# Editing a helical minibinder against Runella cytochrome c

The target was cytochrome c from Runella, possibly a single domain of the full protein: MKRFTKMLLAAGFFCAGTTIANAQTQIPADIEALLSKNTCLACHRVDQRLVGPGYKEVMAKKKYKPEQIVELIYAPKPANWPGYPPMAALANVPKDEALKIAKWIVTLAPKKK

The starting design was a 75-residue minibinder: SKLEEIERMLEQFERMMEEFVENFFEQVRRQLEKRRENESEEELRRYIEQQMQQFMSHMRSMMRYLRRLIMEILD

Backbone model:
Amino acid sequence: MKRFTKMLLAAGFFCAGTTIANAQTQIPADIEALLSKNTCLACHRVDQRLVGPGYKEVMAKKKYKPEQIVELIYAPKPANWPGYPPMAALANVPKDEALKIAKWIVTLAPKKK
Amino acid sequence: SKLEEIERMLEQFERMMEEFVENFFEQVRRQLEKRRENESEEELRRYIEQQMQQFMSHMRSMMRYLRRLIMEILD
């Protein structure tokens, strides 16, 4: 099939696979389990846009404290993110899990000068 | 043209929707596998109902967004 002949399996991209793939932020296993359990990763990534903003973009553009992120999980404010689809409220996320997720998200803020 | 802009937006929206649906149900399926070992049929039913309601809420939100974008192009 002609599509398979377009494969960039040529060894040239072998080196590209070693360059930046490890720069992607790793999610702690316990946090990843909470994000997956509550289907957050259907719309969010850490380092890039998906349906909603990546979590690093959130913390780069907003100075949220963990409690504010918890409030936004239950009552999103889509006017804060006009270039994205509005986030629907996640009424069924347990509060202790929302707080654990929020505390991790705030650790993604860029360092202050 | 306006029609070309709408076509490009629909293609982009379709890809976003495909990713959302794949990711949402992958997470639900993984959760069901974990829960099936320890939860009653009634607990699993509640979980599925909650996830379907959440899915529909996300779908409504994204469809309203698409409508808004299309109307902006037409205006």

The site combined a helical stretch of the target, around Ser36 to Cys43, with neighbouring loops. The binder's first helix laid Phe20, Asn23, Phe24 and Gln27 along that stretch. Its second helix followed the target's proline-rich loop from Tyr84 to Asn92, using residues including Gln54, His58 and Tyr65.

Each mutant was made from the best design so far. All structures and outcomes here were predicted by computer, and none was checked by experiment.

## F20Y and R30K

The mutant carrying F20Y and R30K ranked worse than the start and could not be placed reliably on the target. Binder Phe20 had rested against target Ala42, Cys43 and Val51, while Arg30 only grazed the surface. A tyrosine hydroxyl may be costly to bury in that nonpolar patch, though the edits were not separated.

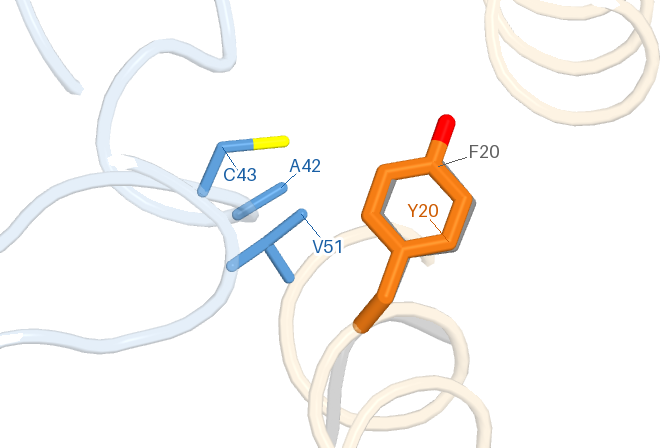
F20Y beside target Ala42, Cys43 and Val51, with the old side chain gray, the new one orange and target residues blue. Each close-up shows one of several predicted models, with close polar atoms joined by dashes; some don't hold up in repeat predictions, and the text doesn't count them.

## F20V, Q27R and Q51S

With F20V, Q27R and Q51S, predicted affinity fell sharply. No dependable binding mode emerged. Valine may have been too short to replace Phe20, and arginine may have fitted poorly where binder Gln27 had touched target Ser36, Thr39 and Leu41. Binder Gln51 had little contact to lose.

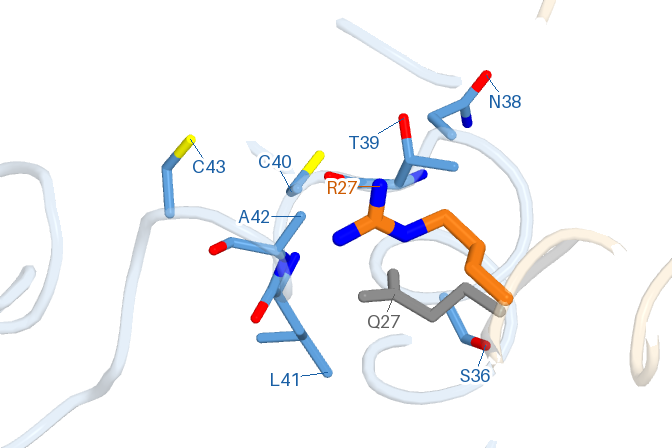
Q27R, laid onto the earlier pose, near target Ser36, Thr39 and Leu41.

## E19G and Q27H

Pairing E19G with Q27H greatly reduced predicted binding and left the complex uncertain. Glycine removed a side chain that had met target Leu50, and it tends to weaken helices. Histidine may not have reproduced Gln27's hydrogen bond to the backbone of target Leu41.

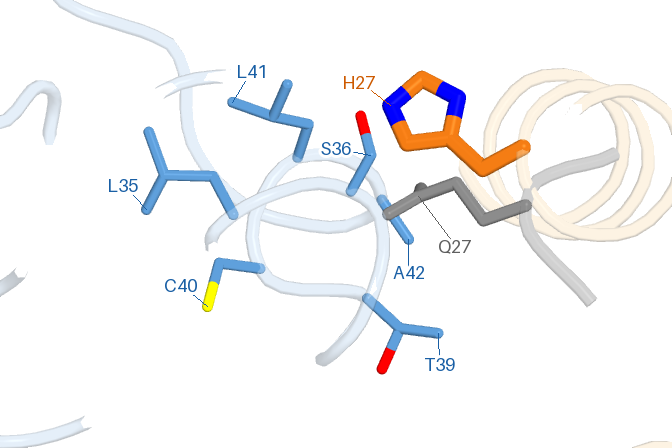
Q27H beside target Ser36, Thr39, Leu41 and Ala42.

## Q27G and Y65K

Q27G with Y65K ranked far worse, with no trustworthy placement. Glycine stripped away the side chain at position 27, while lysine replaced a ring that had lain across target Tyr84, Pro85 and Pro86. Each binder helix plausibly lost a foothold.

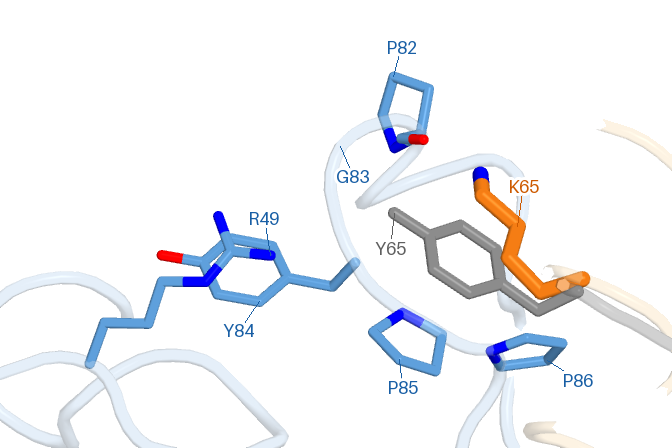
Y65K, laid onto the earlier pose, near target Tyr84, Pro85 and Pro86.

## Q31Y, Q50S and Y65R

The combination of Q31Y, Q50S and Y65R underperformed in silico, so the start remained the best design so far. Binder Gln31 and Gln50 had contacted target Lys37 and Asn92, respectively. Losing the ring at position 65 may again have hurt, but the new geometry was too uncertain to tell.

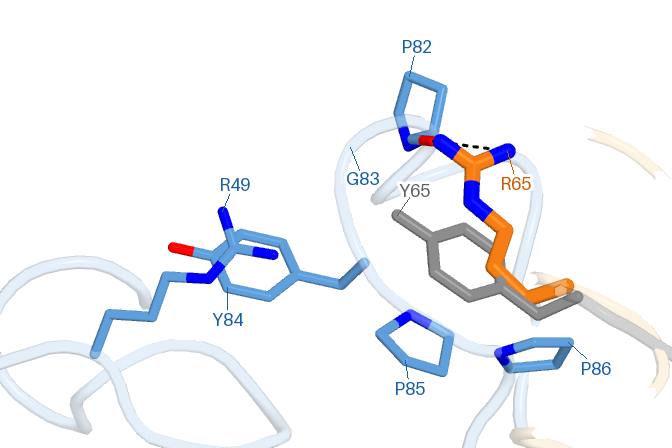
Y65R beside target Tyr84, Pro85 and Pro86.

## Q27L, M62L and Y65W

With Q27L, M62L and Y65W, predicted affinity rose sharply, and all three edits were carried forward. Binder Leu27 gave up glutamine's hydrogen bond but still met target Ser36, Thr39 and Leu41, and added Ala42. Leu62 settled against target Pro85, which methionine had only brushed, while Trp65 covered the same residues as tyrosine.

Better nonpolar packing was a likely reason: leucine is easier to bury than an amide, and tryptophan offers proline rings a broad face. No single edit could be credited.

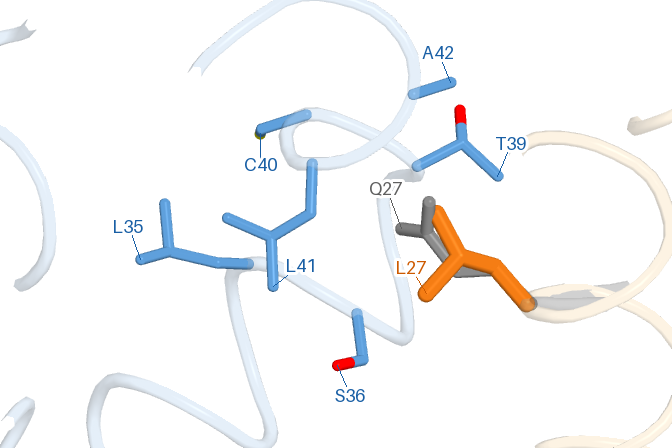
Q27L beside target Ser36, Thr39, Leu41 and Ala42.

## N23I and H58Q

Adding N23I and H58Q improved predicted binding, and both were kept. Binder Ile23 met target Ala42 as asparagine had, but offered its methyl group a nonpolar partner. Gln58 stayed against target Ala88 and gained hydrogen bonds to the backbone of Pro86 and Ala88. Together these apparently outweighed the loss of binder Ser61's bond to Pro86 and Trp65's contact with target Tyr84.

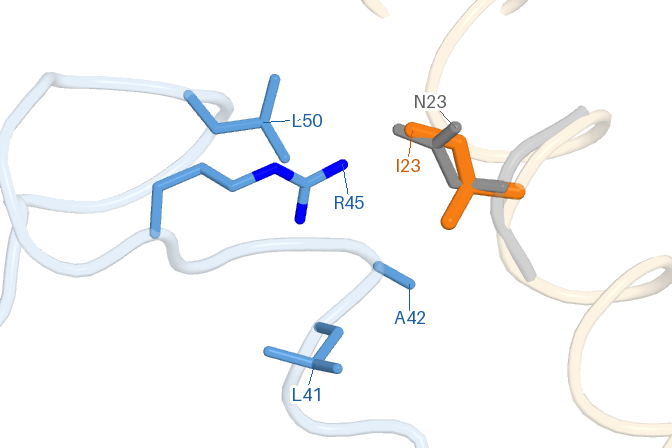
N23I beside target Leu41, Ala42, Arg45 and Leu50.

## L27N, S57K, Q58I and L62W

The mutant with L27N, S57K, Q58I and L62W ranked far worse than the best design so far. Binder Asn27 traded broad packing for hydrogen bonds to target Ser36, and Ile58 could not make glutamine's backbone bonds. Binder Tyr47 and Gln50 also lost contacts. Lys57 and Trp62 bonded to the target backbone at Ala89 and Pro86, respectively, but this seemingly did not compensate.

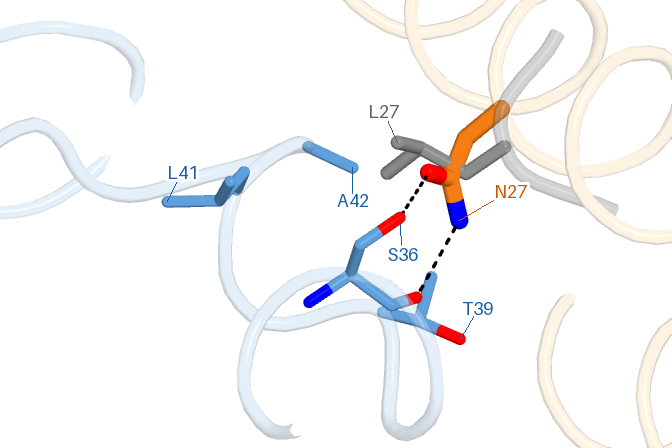
L27N beside target Ser36, Thr39, Leu41 and Ala42.

## E19D, Q51R, S57A and M59V

Together, E19D, Q51R, S57A and M59V ranked better and were carried forward. Their own contacts did not explain why: Asp19 let go of target Leu50, Arg51 and Ala57 only skimmed the target, and Val59 made no lasting contact. The benefit may have been indirect, since binder Gln54 gained hydrogen bonds to target Thr39 and the backbone of Asn38.

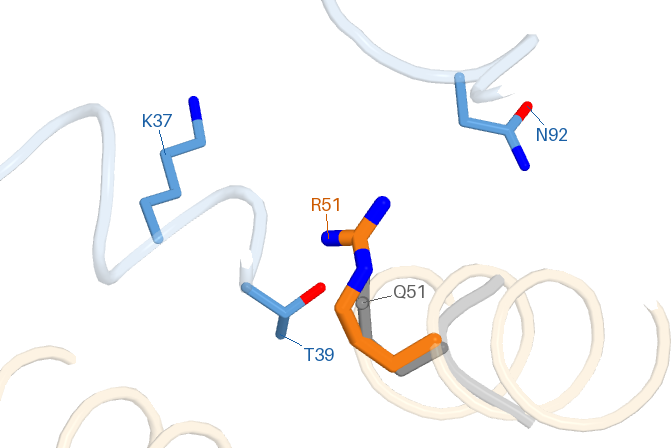
Q51R beside target Lys37, Thr39 and Asn92.

## R35K, Q58L and L62S

Predicted binding was greatly reduced by R35K, Q58L and L62S. Binder Leu58 still touched target Ala88 but lacked the backbone hydrogen bonds, and little Ser62 scarcely reached target Pro85. Lys35 left a positive charge near target Lys37. A looser hold on the loop probably outweighed contacts regained by binder Phe20, Ser61 and Trp65.

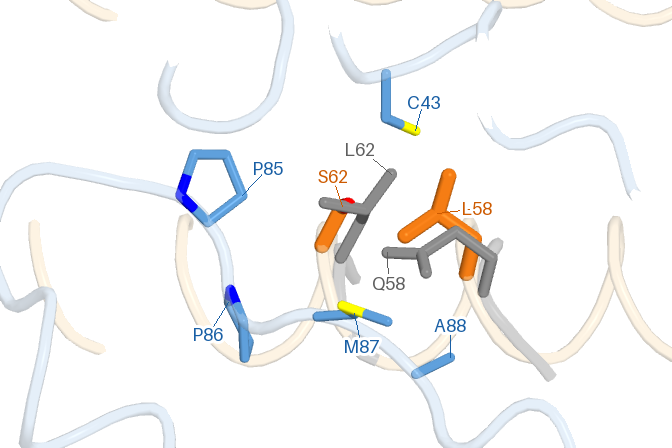
Q58L and L62S beside target Pro85, Pro86, Met87 and Ala88.

## V28S and Q50F

V28S with Q50F underperformed in silico by a wide margin, yielding no credible complex. Binder Val28 had been in marginal contact with target Thr39, and Gln50 had leaned on target Asn92. Serine may have weakened the binder's own packing, or phenylalanine may have suited its polar neighbour poorly; the contacts could not settle it.

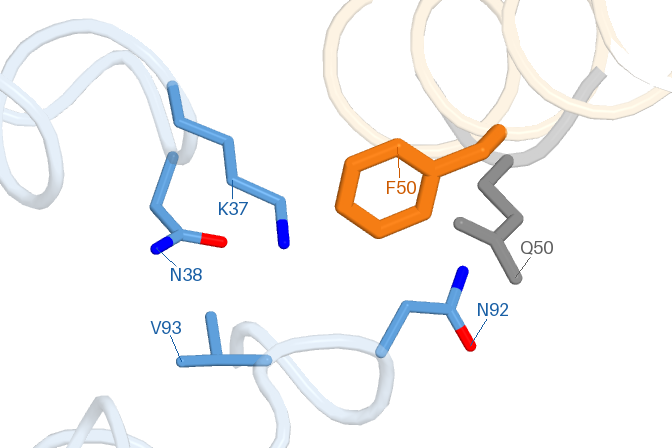
Q50F beside target Lys37, Asn38, Asn92 and Val93.

## L27E, Q31Y, Q50E and R51K

After L27E, Q31Y, Q50E and R51K, predicted affinity fell steeply. Binder Glu27 hydrogen-bonded to target Ser36 but abandoned Thr39, Leu41 and Ala42, perhaps because a charge resists burial. Tyr31 and Glu50 kept their predecessors' partners, and Lys51 rested on target Thr39. A new salt bridge from binder Arg30 to target Glu32 did not rescue the mutant.

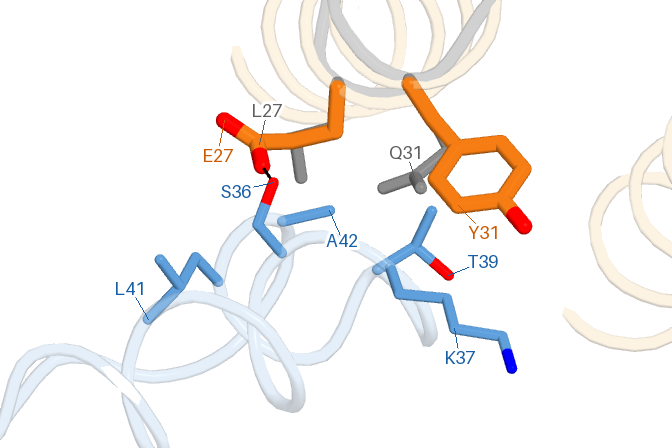
L27E and Q31Y beside target Ser36, Lys37, Thr39 and Leu41.

## E5Q and R35M

The E5Q and R35M mutant outperformed the best design so far in silico and replaced it. Neither new side chain made steady contact with the target. However, binder Arg35 had sat near target Lys37, so neutral methionine probably relieved repulsion between two positive charges.

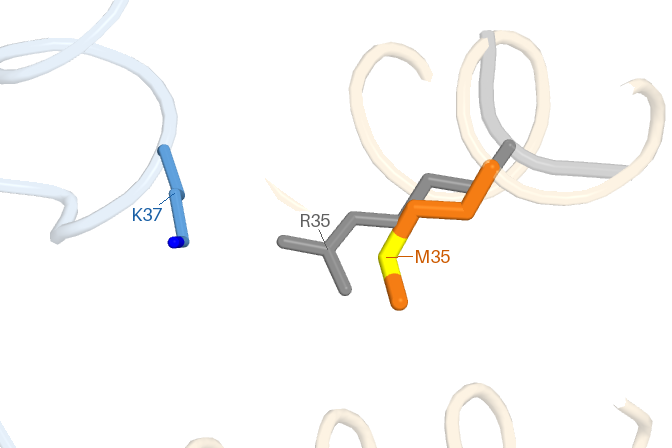
R35M near target Lys37.

## R30T, Q54Y and W65V

R30T, Q54Y and W65V reduced predicted binding. Binder Tyr54 lay along target Ala88, Ala89 and Leu90 but lost the hydrogen bonds to Asn38 and Thr39, which binder Arg51 took over. Val65 reached target Pro86 but no longer Pro85, and Thr30 lost a faint contact. Thinner coverage of the prolines may have contributed.

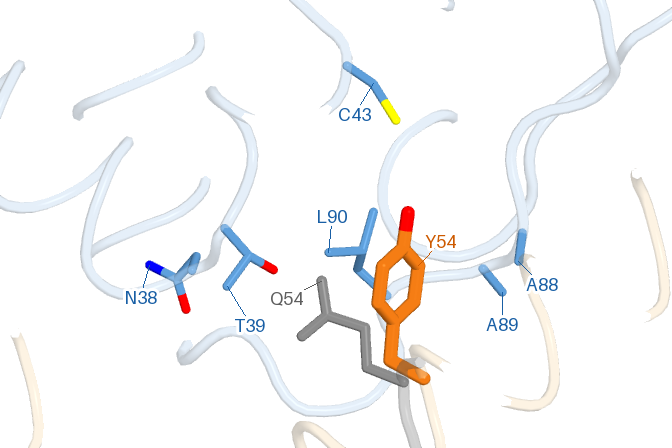
Q54Y among target Asn38, Thr39, Ala88, Ala89 and Leu90.

## M9I and M56E

With M9I and M56E, predicted binding was essentially unchanged, and neither edit was kept. This fitted their positions, as neither engaged the target consistently before or after.

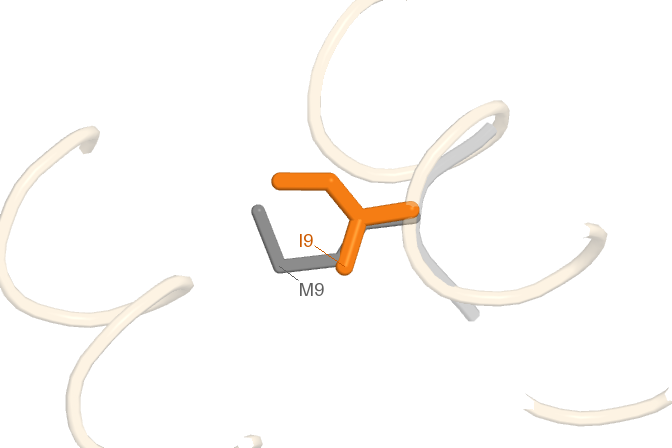
M9I, with no target residue close enough to be drawn.

## F24H and R51M

F24H with R51M ranked about the same and was not adopted. Binder His24 retained contact with target Thr39 but lost Ala42, while position 51 stayed at the fringe. A smaller, more polar ring thus seemed tolerable at 24, at least in this pairing.

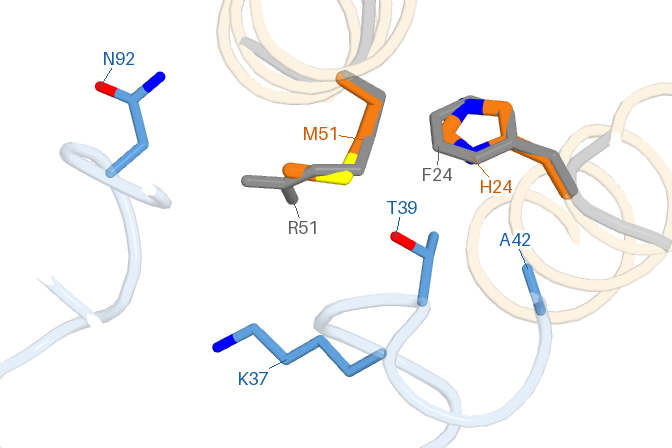
F24H and R51M beside target Lys37, Thr39, Ala42 and Asn92.

## Q5E and I73V

Q5E and I73V left predicted affinity roughly level and were set aside. Neither position held a steady target contact. Since restoring binder Glu5 had little apparent cost, R35M was the likelier source of the earlier gain.

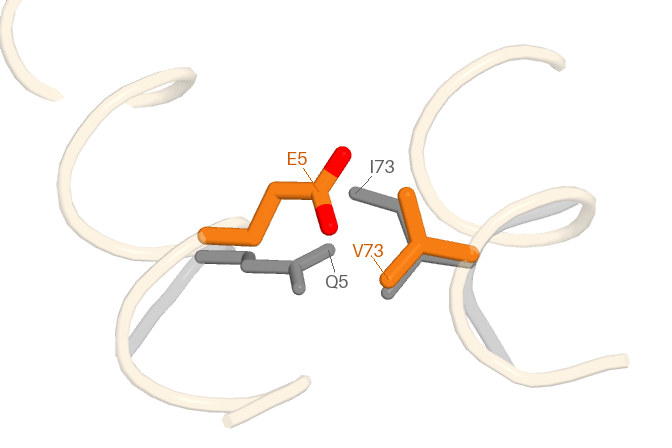
Q5E and I73V, with no target residue near enough to be drawn.

## M16I, Q31W, L62Y and W65F

The mutant combining M16I, Q31W, L62Y and W65F ranked worse. Binder Ile16 lost target Pro85, and Phe65 met both prolines with a smaller ring. Yet Trp31 added target Ala33, Tyr62 added target Val51, and binder Gln53 hydrogen-bonded to target Asn92, so the contacts gave no clear explanation.

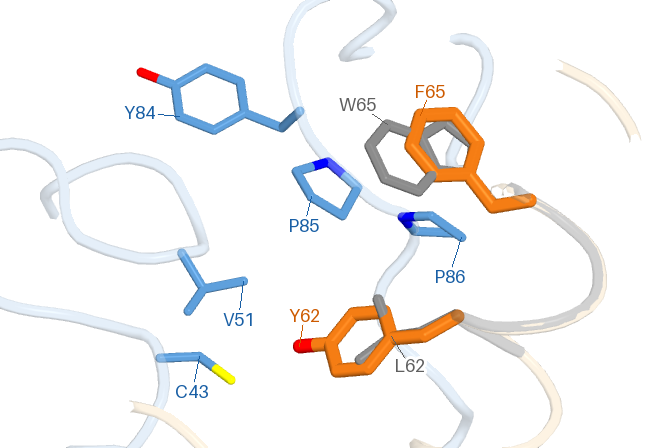
W65F and L62Y, with the old binder laid onto the new pose, near target Val51, Pro85 and Pro86.

## The final design

The best design overall was the one produced by the E5Q and R35M step: SKLEQIERMLEQFERMMEDFVEIFFELVRRQLEKMRENESEEELRRYIEQRMQQFMAQVRSLMRWLRRLIMEILD

It also carried Q27L, M62L, Y65W, N23I, H58Q, E19D, Q51R, S57A and M59V. It ranked far better than the start, and its interface was predicted with confidence.

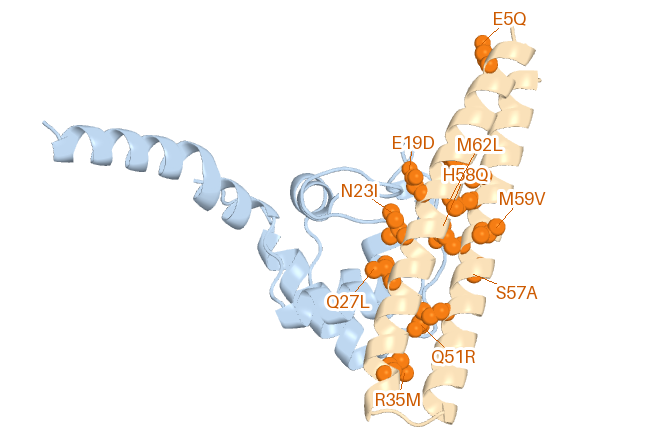
The final complex, with the target pale blue, the binder pale orange and side chains that differ from the start as orange spheres.

## What this target wants from a binder

On the binder's first helix, the predictions favored a nonpolar face: Phe20, Ile23, Phe24 and Leu27 around target Ala42, with Met16 on target Val51 and Pro85. On the second, they favored medium-sized Leu62 and broad, aromatic Trp65 against the target's prolines. Polar side chains suited places where they could reach the target's backbone, as binder Tyr47, Gln54 and Gln58 did.

The predictions disfavored mutants with glycine, asparagine, histidine or a charge at binder position 27, and those that replaced Phe20, Gln50, Gln54, Gln58, Leu62 or Trp65. They also suggested keeping positive charge at position 35 away from target Lys37. Because edits came in groups, these preferences remained inferences, but the favored pattern was consistent: preserve the nonpolar packing and the glutamines' backbone bonds, and avoid trading them for new polar contacts.